A designed three-helix binder on a HAT dimerisation domain: a walk through its mutants

The target was the C-terminal dimerisation domain of a HAT domain-containing protein from Parnassius, a butterfly. The binder was a 63-residue miniprotein. Every structure described here, and every gain, loss or tie in binding, is a computational estimate and not a laboratory measurement.

Target sequence: MIEQSISVLEPIADSIFKLEGNKFNIHEVFMVLRNLKSKLEFVLPTITMLDDDSKENIKTYIEKRVKQCIKPIHYAAYIDPKDAGIELNQAAETEAMELIYNLAEHCNIDCLADLAKYKAKEGLWSKPFTWKAAEKVNPILWWKGICGSSQLSKVALSVLTVPCTSAATERSFST

Starting binder: STRREIREELYRFIRKGRAGDLTDEEAKAIVKKIKPLGDPIDEVPPIAIAVAFADALLPKLSN

Here is the predicted structure of the unmutated complex.
């Protein structure tokens, strides 16, 4: 009983340790949760002291939370100046742009012109110093300082400051 | 912070359990602490999973 409990509790405790803080990049949260999901999927079949309903509840919960990070991850990868969506396929990029549009509509921000310029690397995003600054500062400071004159920065910042809690994340990305 | 308290209790369970120093009373006390500390509404998902596991484990430790 104690040994089985340790095998489940240790991955959980390690995940809590990695997420001790007030705010996180949504990609960091996804990686921790995906790793926890993988470890629990390996461990739970070996646990004899829990019934199948309890195991299924745990699996369903972690899978739901990992899935809730997928759209925010595409959005976060698109607005992270280090990646700027370079690793996204066309479907994931479109999903990120749609999420930006929907959030902007909810907040009454007219960002479509800036979104088009960001994608096309025009205006502010045509300047080499803009992208060199991305190597020196975190995404929040980059959007707030370097891109602060843009309407798109208002949308980008609203997501980057979301707490890592499941309820807060859900509220921020729900349509 | 609540997260730190839960993590510390979980590591205490793990450390003492591996050393063979964890009594049934201590295991029960640690599991009982986790449940009220980890309100799942606004907690990080690992804490919500810890609470769900504690709920499943507590009846097994009560006997």

In the starting model, two binder helices did most of the work. Along helix 1, L10, F13 and I14 packed against a greasy strip of the target that included I6, L9 and A13. Charged and polar side chains flanked them: R3 hydrogen-bonded to the backbone of target L19 and G21, R7 paired with target E20, Y11 hydrogen-bonded to target D14, and R18 formed a salt bridge with target E10. On helix 3, P46 sat among target L19, L33 and L36, while F53 filled a pocket lined by V8, L9, L50 and I58. This design was the first baseline, and each mutant was compared with the best design so far.

1. The I14M/A50V mutant was predicted to be a worse binder than the baseline. I14, on helix 1, had packed on target I6, L9 and E10, whereas A50, on helix 3, had only grazed I12. Neither new side chain could be placed reliably, so the contacts did not explain the drop, and the two mutations could not be separated. The baseline stayed as it was.

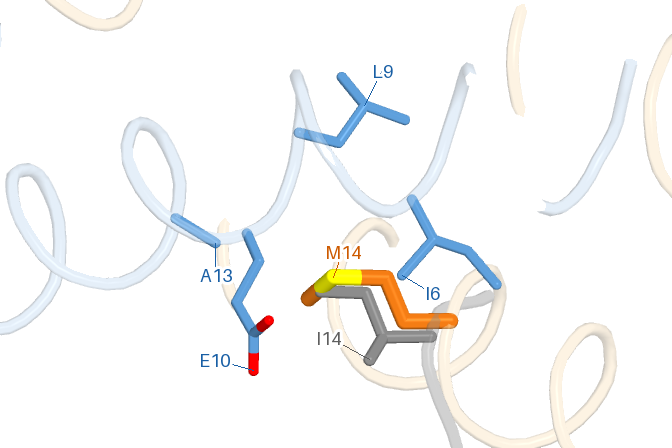
I14M beside target residues I6, L9, E10 and A13, with the old side chain in gray, the new one in orange and the target in blue. Only one of the repeated predictions is pictured each time, with dashes for its possible hydrogen bonds; some don't hold up in repeat predictions, and the text doesn't count them.

2. Carrying G17D, the binder was modelled to form a far weaker interaction with the target than the baseline did. G17 lay near the end of helix 1, lightly touching target I2 and I6. No dependable position emerged for the aspartate, but a negative charge beside two greasy side chains was probably unwelcome. The baseline was kept.

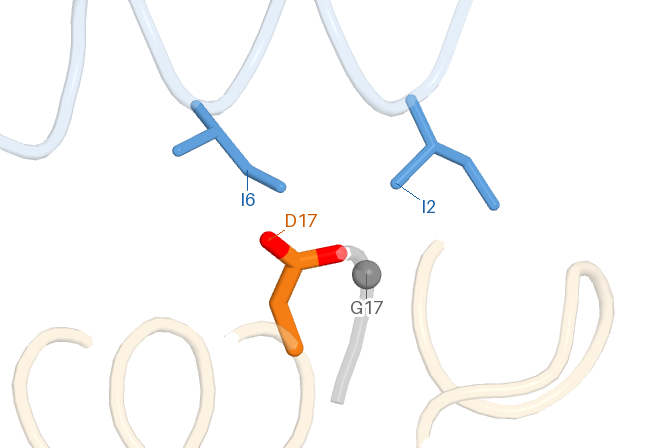
G17D near target residues I2 and I6.

3. With R18K/P46K, predicted engagement of the target waned sharply. R18 had packed on target I6 and bridged to E10; P46, at the start of helix 3, had packed on S15, I16, L19, L33 and L36. Neither lysine settled into a trustworthy pose. K18 kept the positive charge, so the likelier problem was a charged chain at the mostly greasy P46 site, though the pair could not be untangled. The baseline did not change.

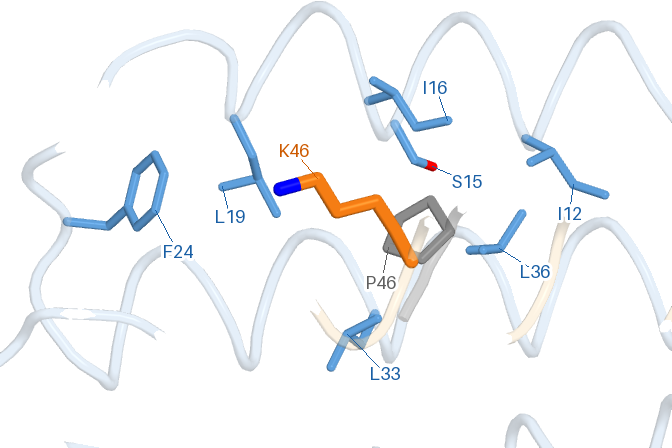
P46K among target residues I12, S15, I16, L19, F24, L33 and L36.

4. R18G on the binder: predicted binding was far down against the baseline. This mutation tested R18 alone. Glycine has no side chain, so it could offer neither the salt bridge to target E10 nor the packing on I6, and that loss probably accounted for much of the fall. The modelled pose was itself uncertain. The arginine remained in the baseline.

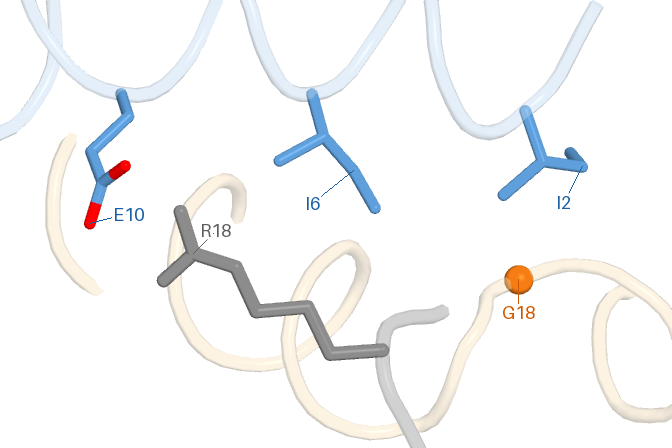
R18G laid onto the earlier design's pose, with target residues I2, I6 and E10.

5. A note on R18Y: it was expected to weaken affinity for the target greatly. Tyrosine brought a large aromatic ring to the same spot, and such a ring could in principle have packed on target I6. It carries no positive charge, however, so it could not replace the salt bridge to E10. Its actual placement was unclear, and the baseline stood.

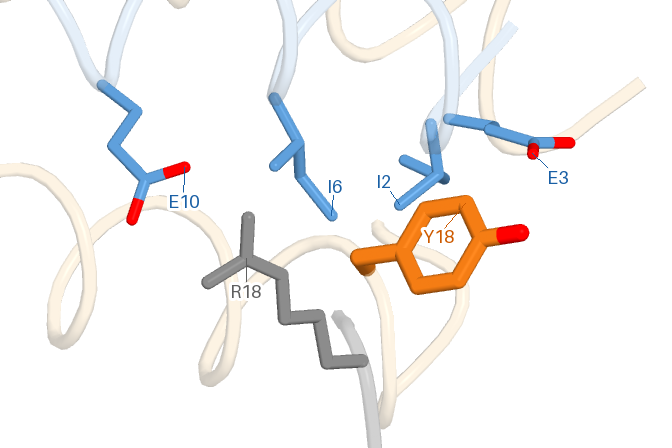
R18Y laid onto the earlier design's pose, with target residues I2, E3, I6 and E10.

6. Regarding the target, the L10E mutant was predicted to be a far worse binder than the baseline. L10 sat mid-helix 1, packed on target L9 and A13. Glutamate put a negative charge where a greasy side chain had been, a poor match for those two nonpolar neighbours. No firm contacts could be assigned to it, and the baseline was retained.

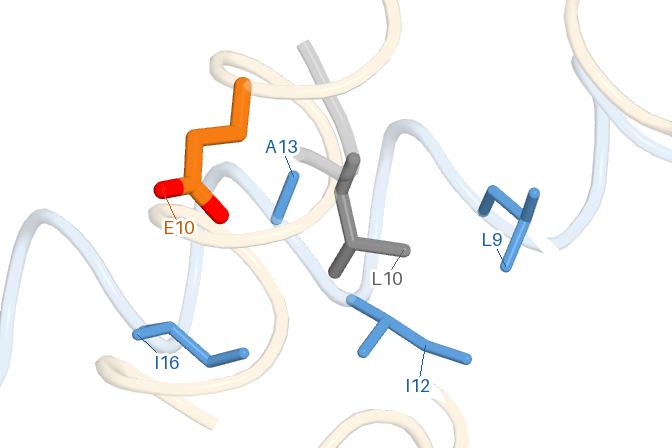
L10E laid onto the earlier design's pose, with target residues L9, I12, A13 and I16.

7. Carrying R18F, the binder was computed to hold the target far more weakly than the baseline did. Phenylalanine is greasy and aromatic, which might have suited target I6, but it is uncharged and left E10 without its partner. As with the glycine and tyrosine mutants, losing the positive charge was the plainest explanation, although the new pose was not reliable. R18 stayed.

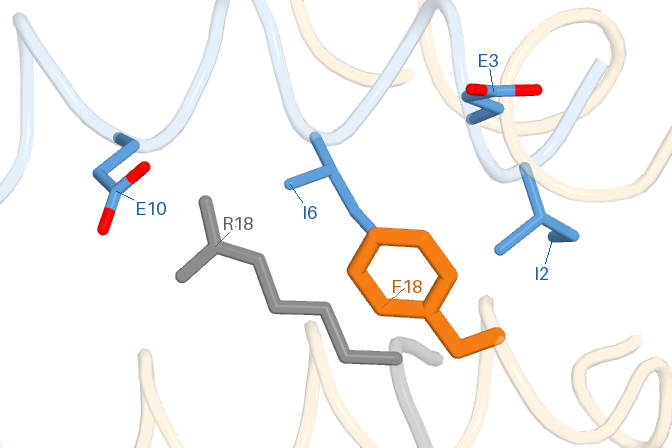
R18F laid onto the earlier design's pose, with target residues I2, E3, I6 and E10.

8. For L10F/I14W, predicted engagement of the target waned severely. Both residues faced the same greasy strip: L10 touched L9 and A13, and I14 touched I6, L9 and E10. The replacements were also nonpolar but much bulkier, so crowding was a reasonable suspicion. Neither ring was placed with confidence, and the two effects could not be divided. The baseline carried on.

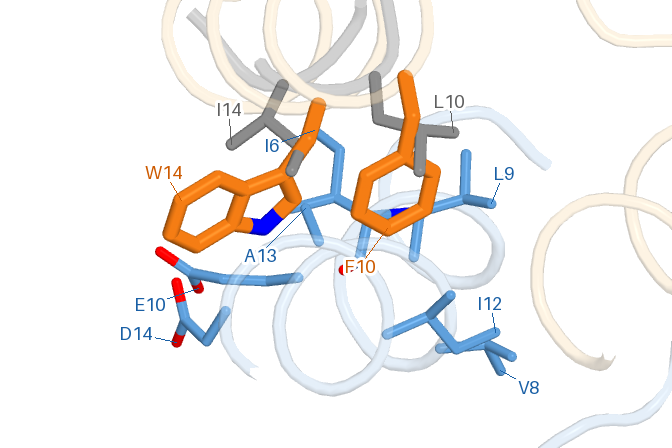
L10F and I14W laid onto the earlier design's pose, with target residues I6, V8, L9, E10, I12, A13 and D14.

9. I14W/I41V on the binder: predicted binding was far down against the baseline. I41, in the loop before helix 3, had only brushed target S166 and A167, and valine is a modest trim. The larger change was tryptophan at position 14, whose bulk may again have been hard to fit, but neither mutation was tested alone. No solid contacts were modelled for either, and the baseline was unchanged.

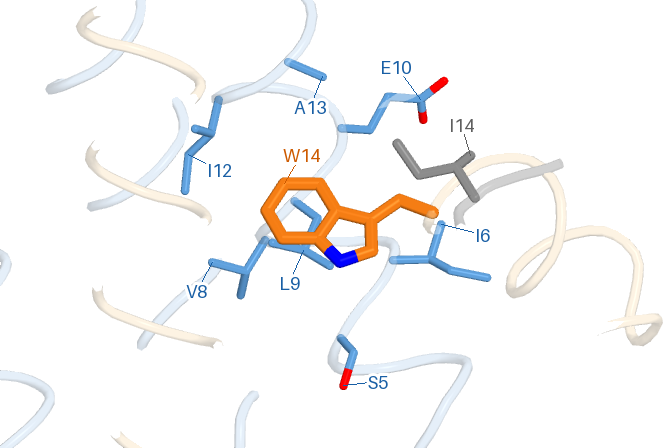
I14W laid onto the earlier design's pose, with target residues S5, I6, V8, L9, E10, I12 and A13.

10. A note on A56P: it was predicted to weaken affinity for the target, plainly though not drastically. A56 sat within helix 3 and made only light contact with target L50 and S54, so little direct packing was at stake. Proline cannot donate a backbone hydrogen bond and often disturbs a helix, which may have been the cost here. The pose was uncertain, and the alanine stayed.

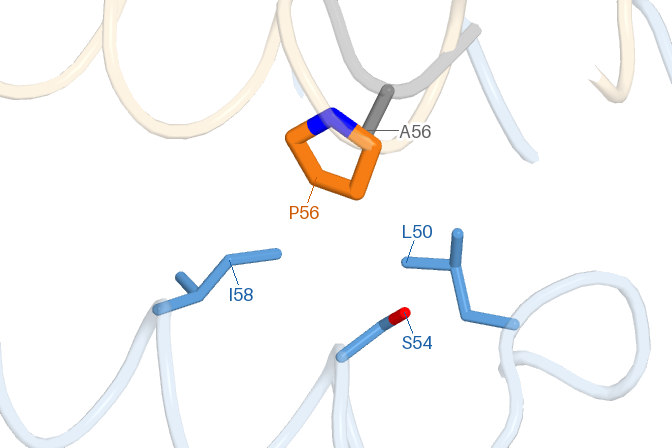
A56P near target residues L50, S54 and I58.

11. Regarding the target, the A52E/F53V mutant was predicted to be a better binder than the baseline. On helix 3, A52 had made no steady contact; E52 now packed on target Y61. V53 kept V8 and I58 and gained I12, but gave up the contacts that F53 had made with S5, L9 and L50. L57 picked up S5 and L9, which may have offset part of that loss. The credit belonged to the pair, since neither mutation was isolated. This mutant became the new baseline.

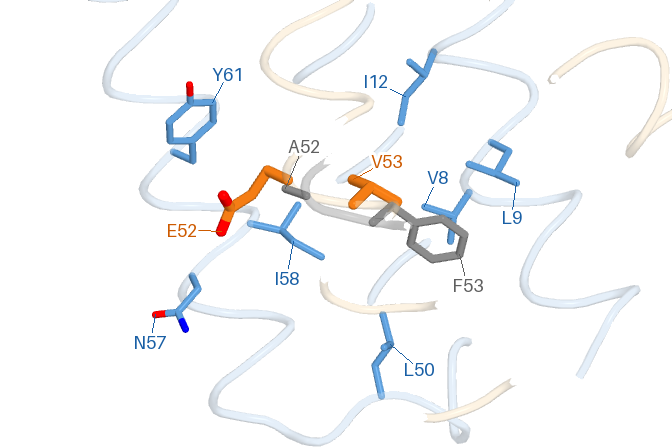
A52E and F53V among target residues V8, L9, I12, L50, N57, I58 and Y61.

12. Carrying Y11K/D42L, the binder was modelled to form a far weaker interaction with the target than the new baseline did. Y11 had packed on target A13 and hydrogen-bonded to D14; K11 packed on F17 instead. In the loop before helix 3, D42 had packed on A167, which L42 only skimmed. Backbone hydrogen bonds from R4 to E20 and from E43 to S166 also disappeared. Lost polar contacts probably mattered, but the share of each mutation was unknown. The baseline held.

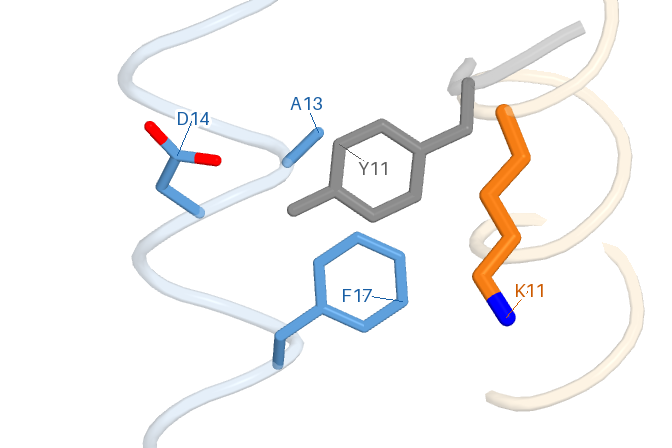
Y11K near target residues A13, D14 and F17.

13. With A27Q, predicted engagement of the target waned sharply. A27, on the short helix 2, had packed its small nonpolar side chain on target I2. Glutamine is longer and polar, a likely mismatch for that greasy contact, though its position could not be modelled dependably. The baseline kept its alanine.

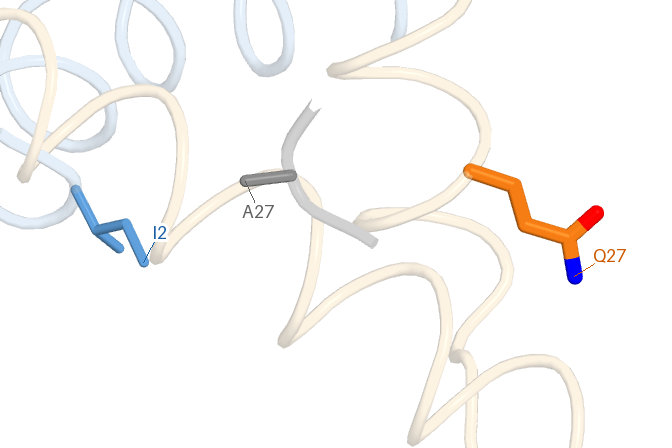
A27Q laid onto the earlier design's pose, with target residue I2.

14. L10M on the binder: predicted binding was about flat against the baseline. M10 still packed on target L9 and A13 and also reached I12. Elsewhere, R3 lost its hydrogen bond to the backbone of L19, and E43 lost its backbone hydrogen bond to S166. Methionine is nonpolar and close to leucine in size, which fits the near tie. With no clear gain, L10 remained in the baseline.

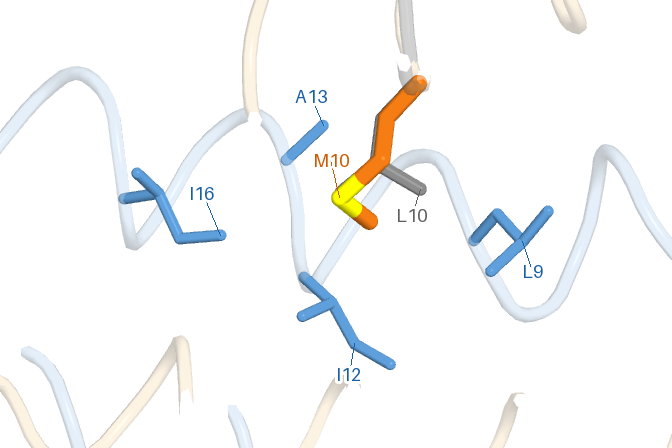
L10M among target residues L9, I12, A13 and I16.

15. A note on A48G: it was predicted to improve affinity for the target by a large margin. A48, on helix 3, had packed on target Y61, while G48 barely met Y61 and R65. Around it, R3 gained a hydrogen bond to the backbone of G21, P45 packed on R65, and P46 exchanged L33 for L36. The backbone hydrogen bonds from R4 to E20 and from E43 to S166 were lost. Removing a methyl group may have eased the fit near Y61, but these mixed contacts did not fully explain so large a gain. This mutant became the baseline.

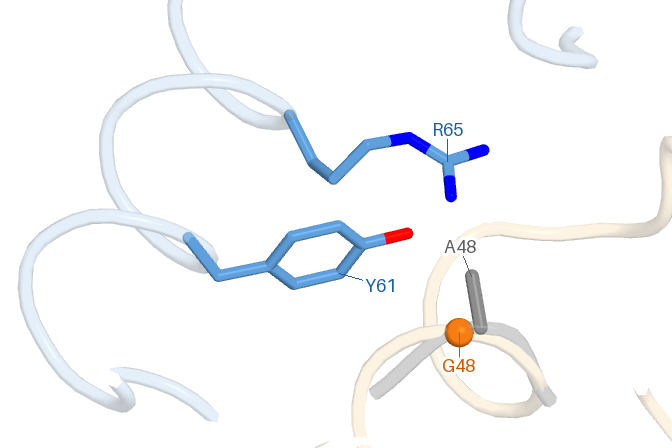
A48G near target residues Y61 and R65.

16. Regarding the target, the P45T mutant was predicted to be a worse binder than the baseline. P45, at the start of helix 3, had packed on target V29, L33 and R65; T45 only brushed L33. V44 also let go of L19, although R4 gained packing on E20. Threonine is more polar than proline, so it probably suited this largely nonpolar patch less well. The baseline stayed put.

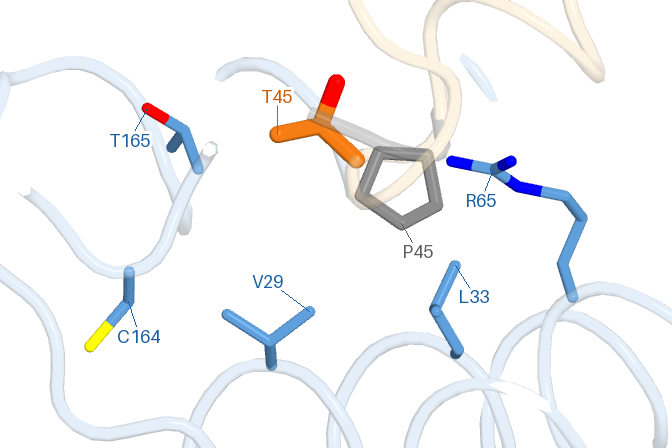
P45T among target residues V29, L33, R65, C164 and T165.

17. Carrying I14V/E43D, the binder was computed to hold the target far more weakly than the baseline did. V14 still packed on target I6 and E10. D43, in the loop, kept a faint touch on R65 but lost those to T165 and S166, while P46 moved from L36 back to L33. Both side chains were slightly shorter than before, yet these small shifts did not account for so large a drop. The baseline was not replaced.

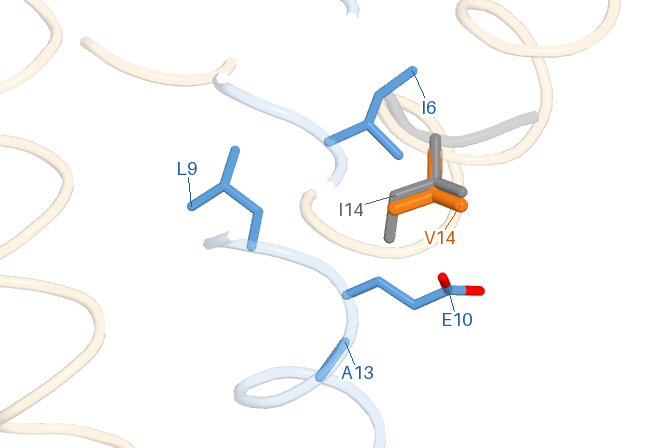
I14V among target residues I6, L9, E10 and A13.

18. With V53F/K60V, predicted engagement of the target waned severely. F53 regained S5, L9 and L50 but lost I12, and V60 traded K60's packing on M49 for M1. R3 lost its hydrogen bond to the backbone of G21, A27 no longer packed on I2, and P45 let go of V29. More contacts at position 53 therefore did not mean stronger predicted binding; the bulkier ring may have disturbed the fit elsewhere, though K60V could have contributed. The baseline stood.

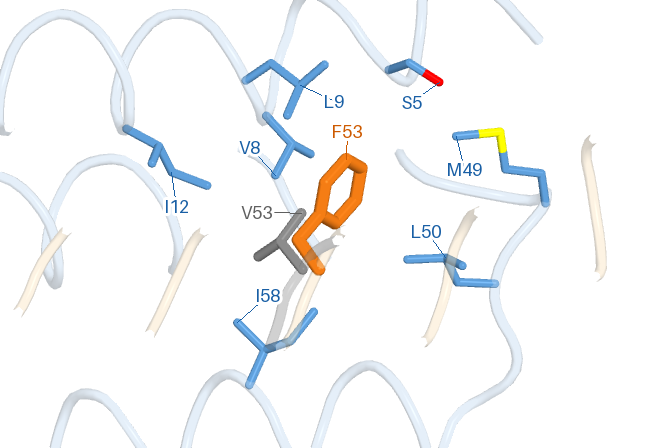
V53F among target residues S5, V8, L9, I12, M49, L50 and I58.

The best design overall was therefore the A48G mutant, which also carried A52E and F53V. It was predicted to bind far better than the starting design, and its modelled interface was confident.

Final binder: STRREIREELYRFIRKGRAGDLTDEEAKAIVKKIKPLGDPIDEVPPIGIAVEVADALLPKLSN

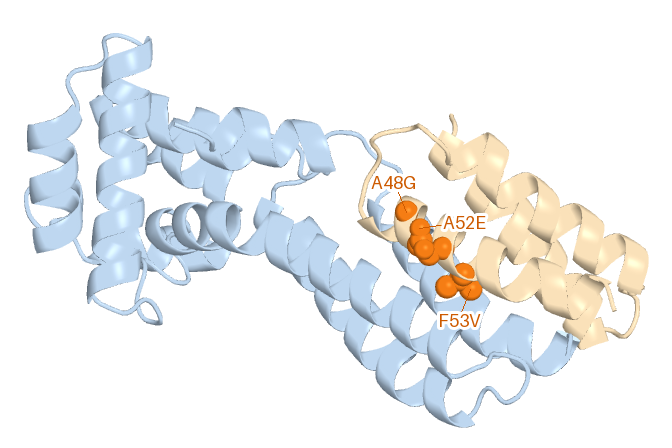
The whole final complex, with the target in pale blue, the binder in pale orange and the side chains that differ from the start as orange spheres.

What this target wants from a binder

The predictions favored a greasy face on helix 1, edged with well-placed charge. Position 10 wanted a nonpolar side chain of leucine's size: methionine was tolerated and glutamate was not. Position 14 was best left as isoleucine, although its replacements were always tested alongside other mutations. Position 18 favored arginine, which could both pack on target I6 and pair with E10; glycine, tyrosine and phenylalanine all fell far short, and lysine was tried only together with P46K. Small residues suited positions 17 and 27, near target I2, where aspartate and glutamine respectively did badly.

On helix 3, proline was favored over threonine at position 45, and P46 packed well in the final model, though its only replacement came as part of a pair. Glycine at position 48 was strongly favored over alanine, for reasons the contacts left partly open. Glutamate at 52 with valine at 53 did well as a pair, and returning to phenylalanine at 53, alongside K60V, did not. Proline at 56 was best avoided.

In short, the predictions favored matching greasy with greasy, keeping the arginine opposite E10, and being wary of polar groups, charge or extra bulk where the target surface is nonpolar. They also warned against judging a mutation by its number of contacts alone.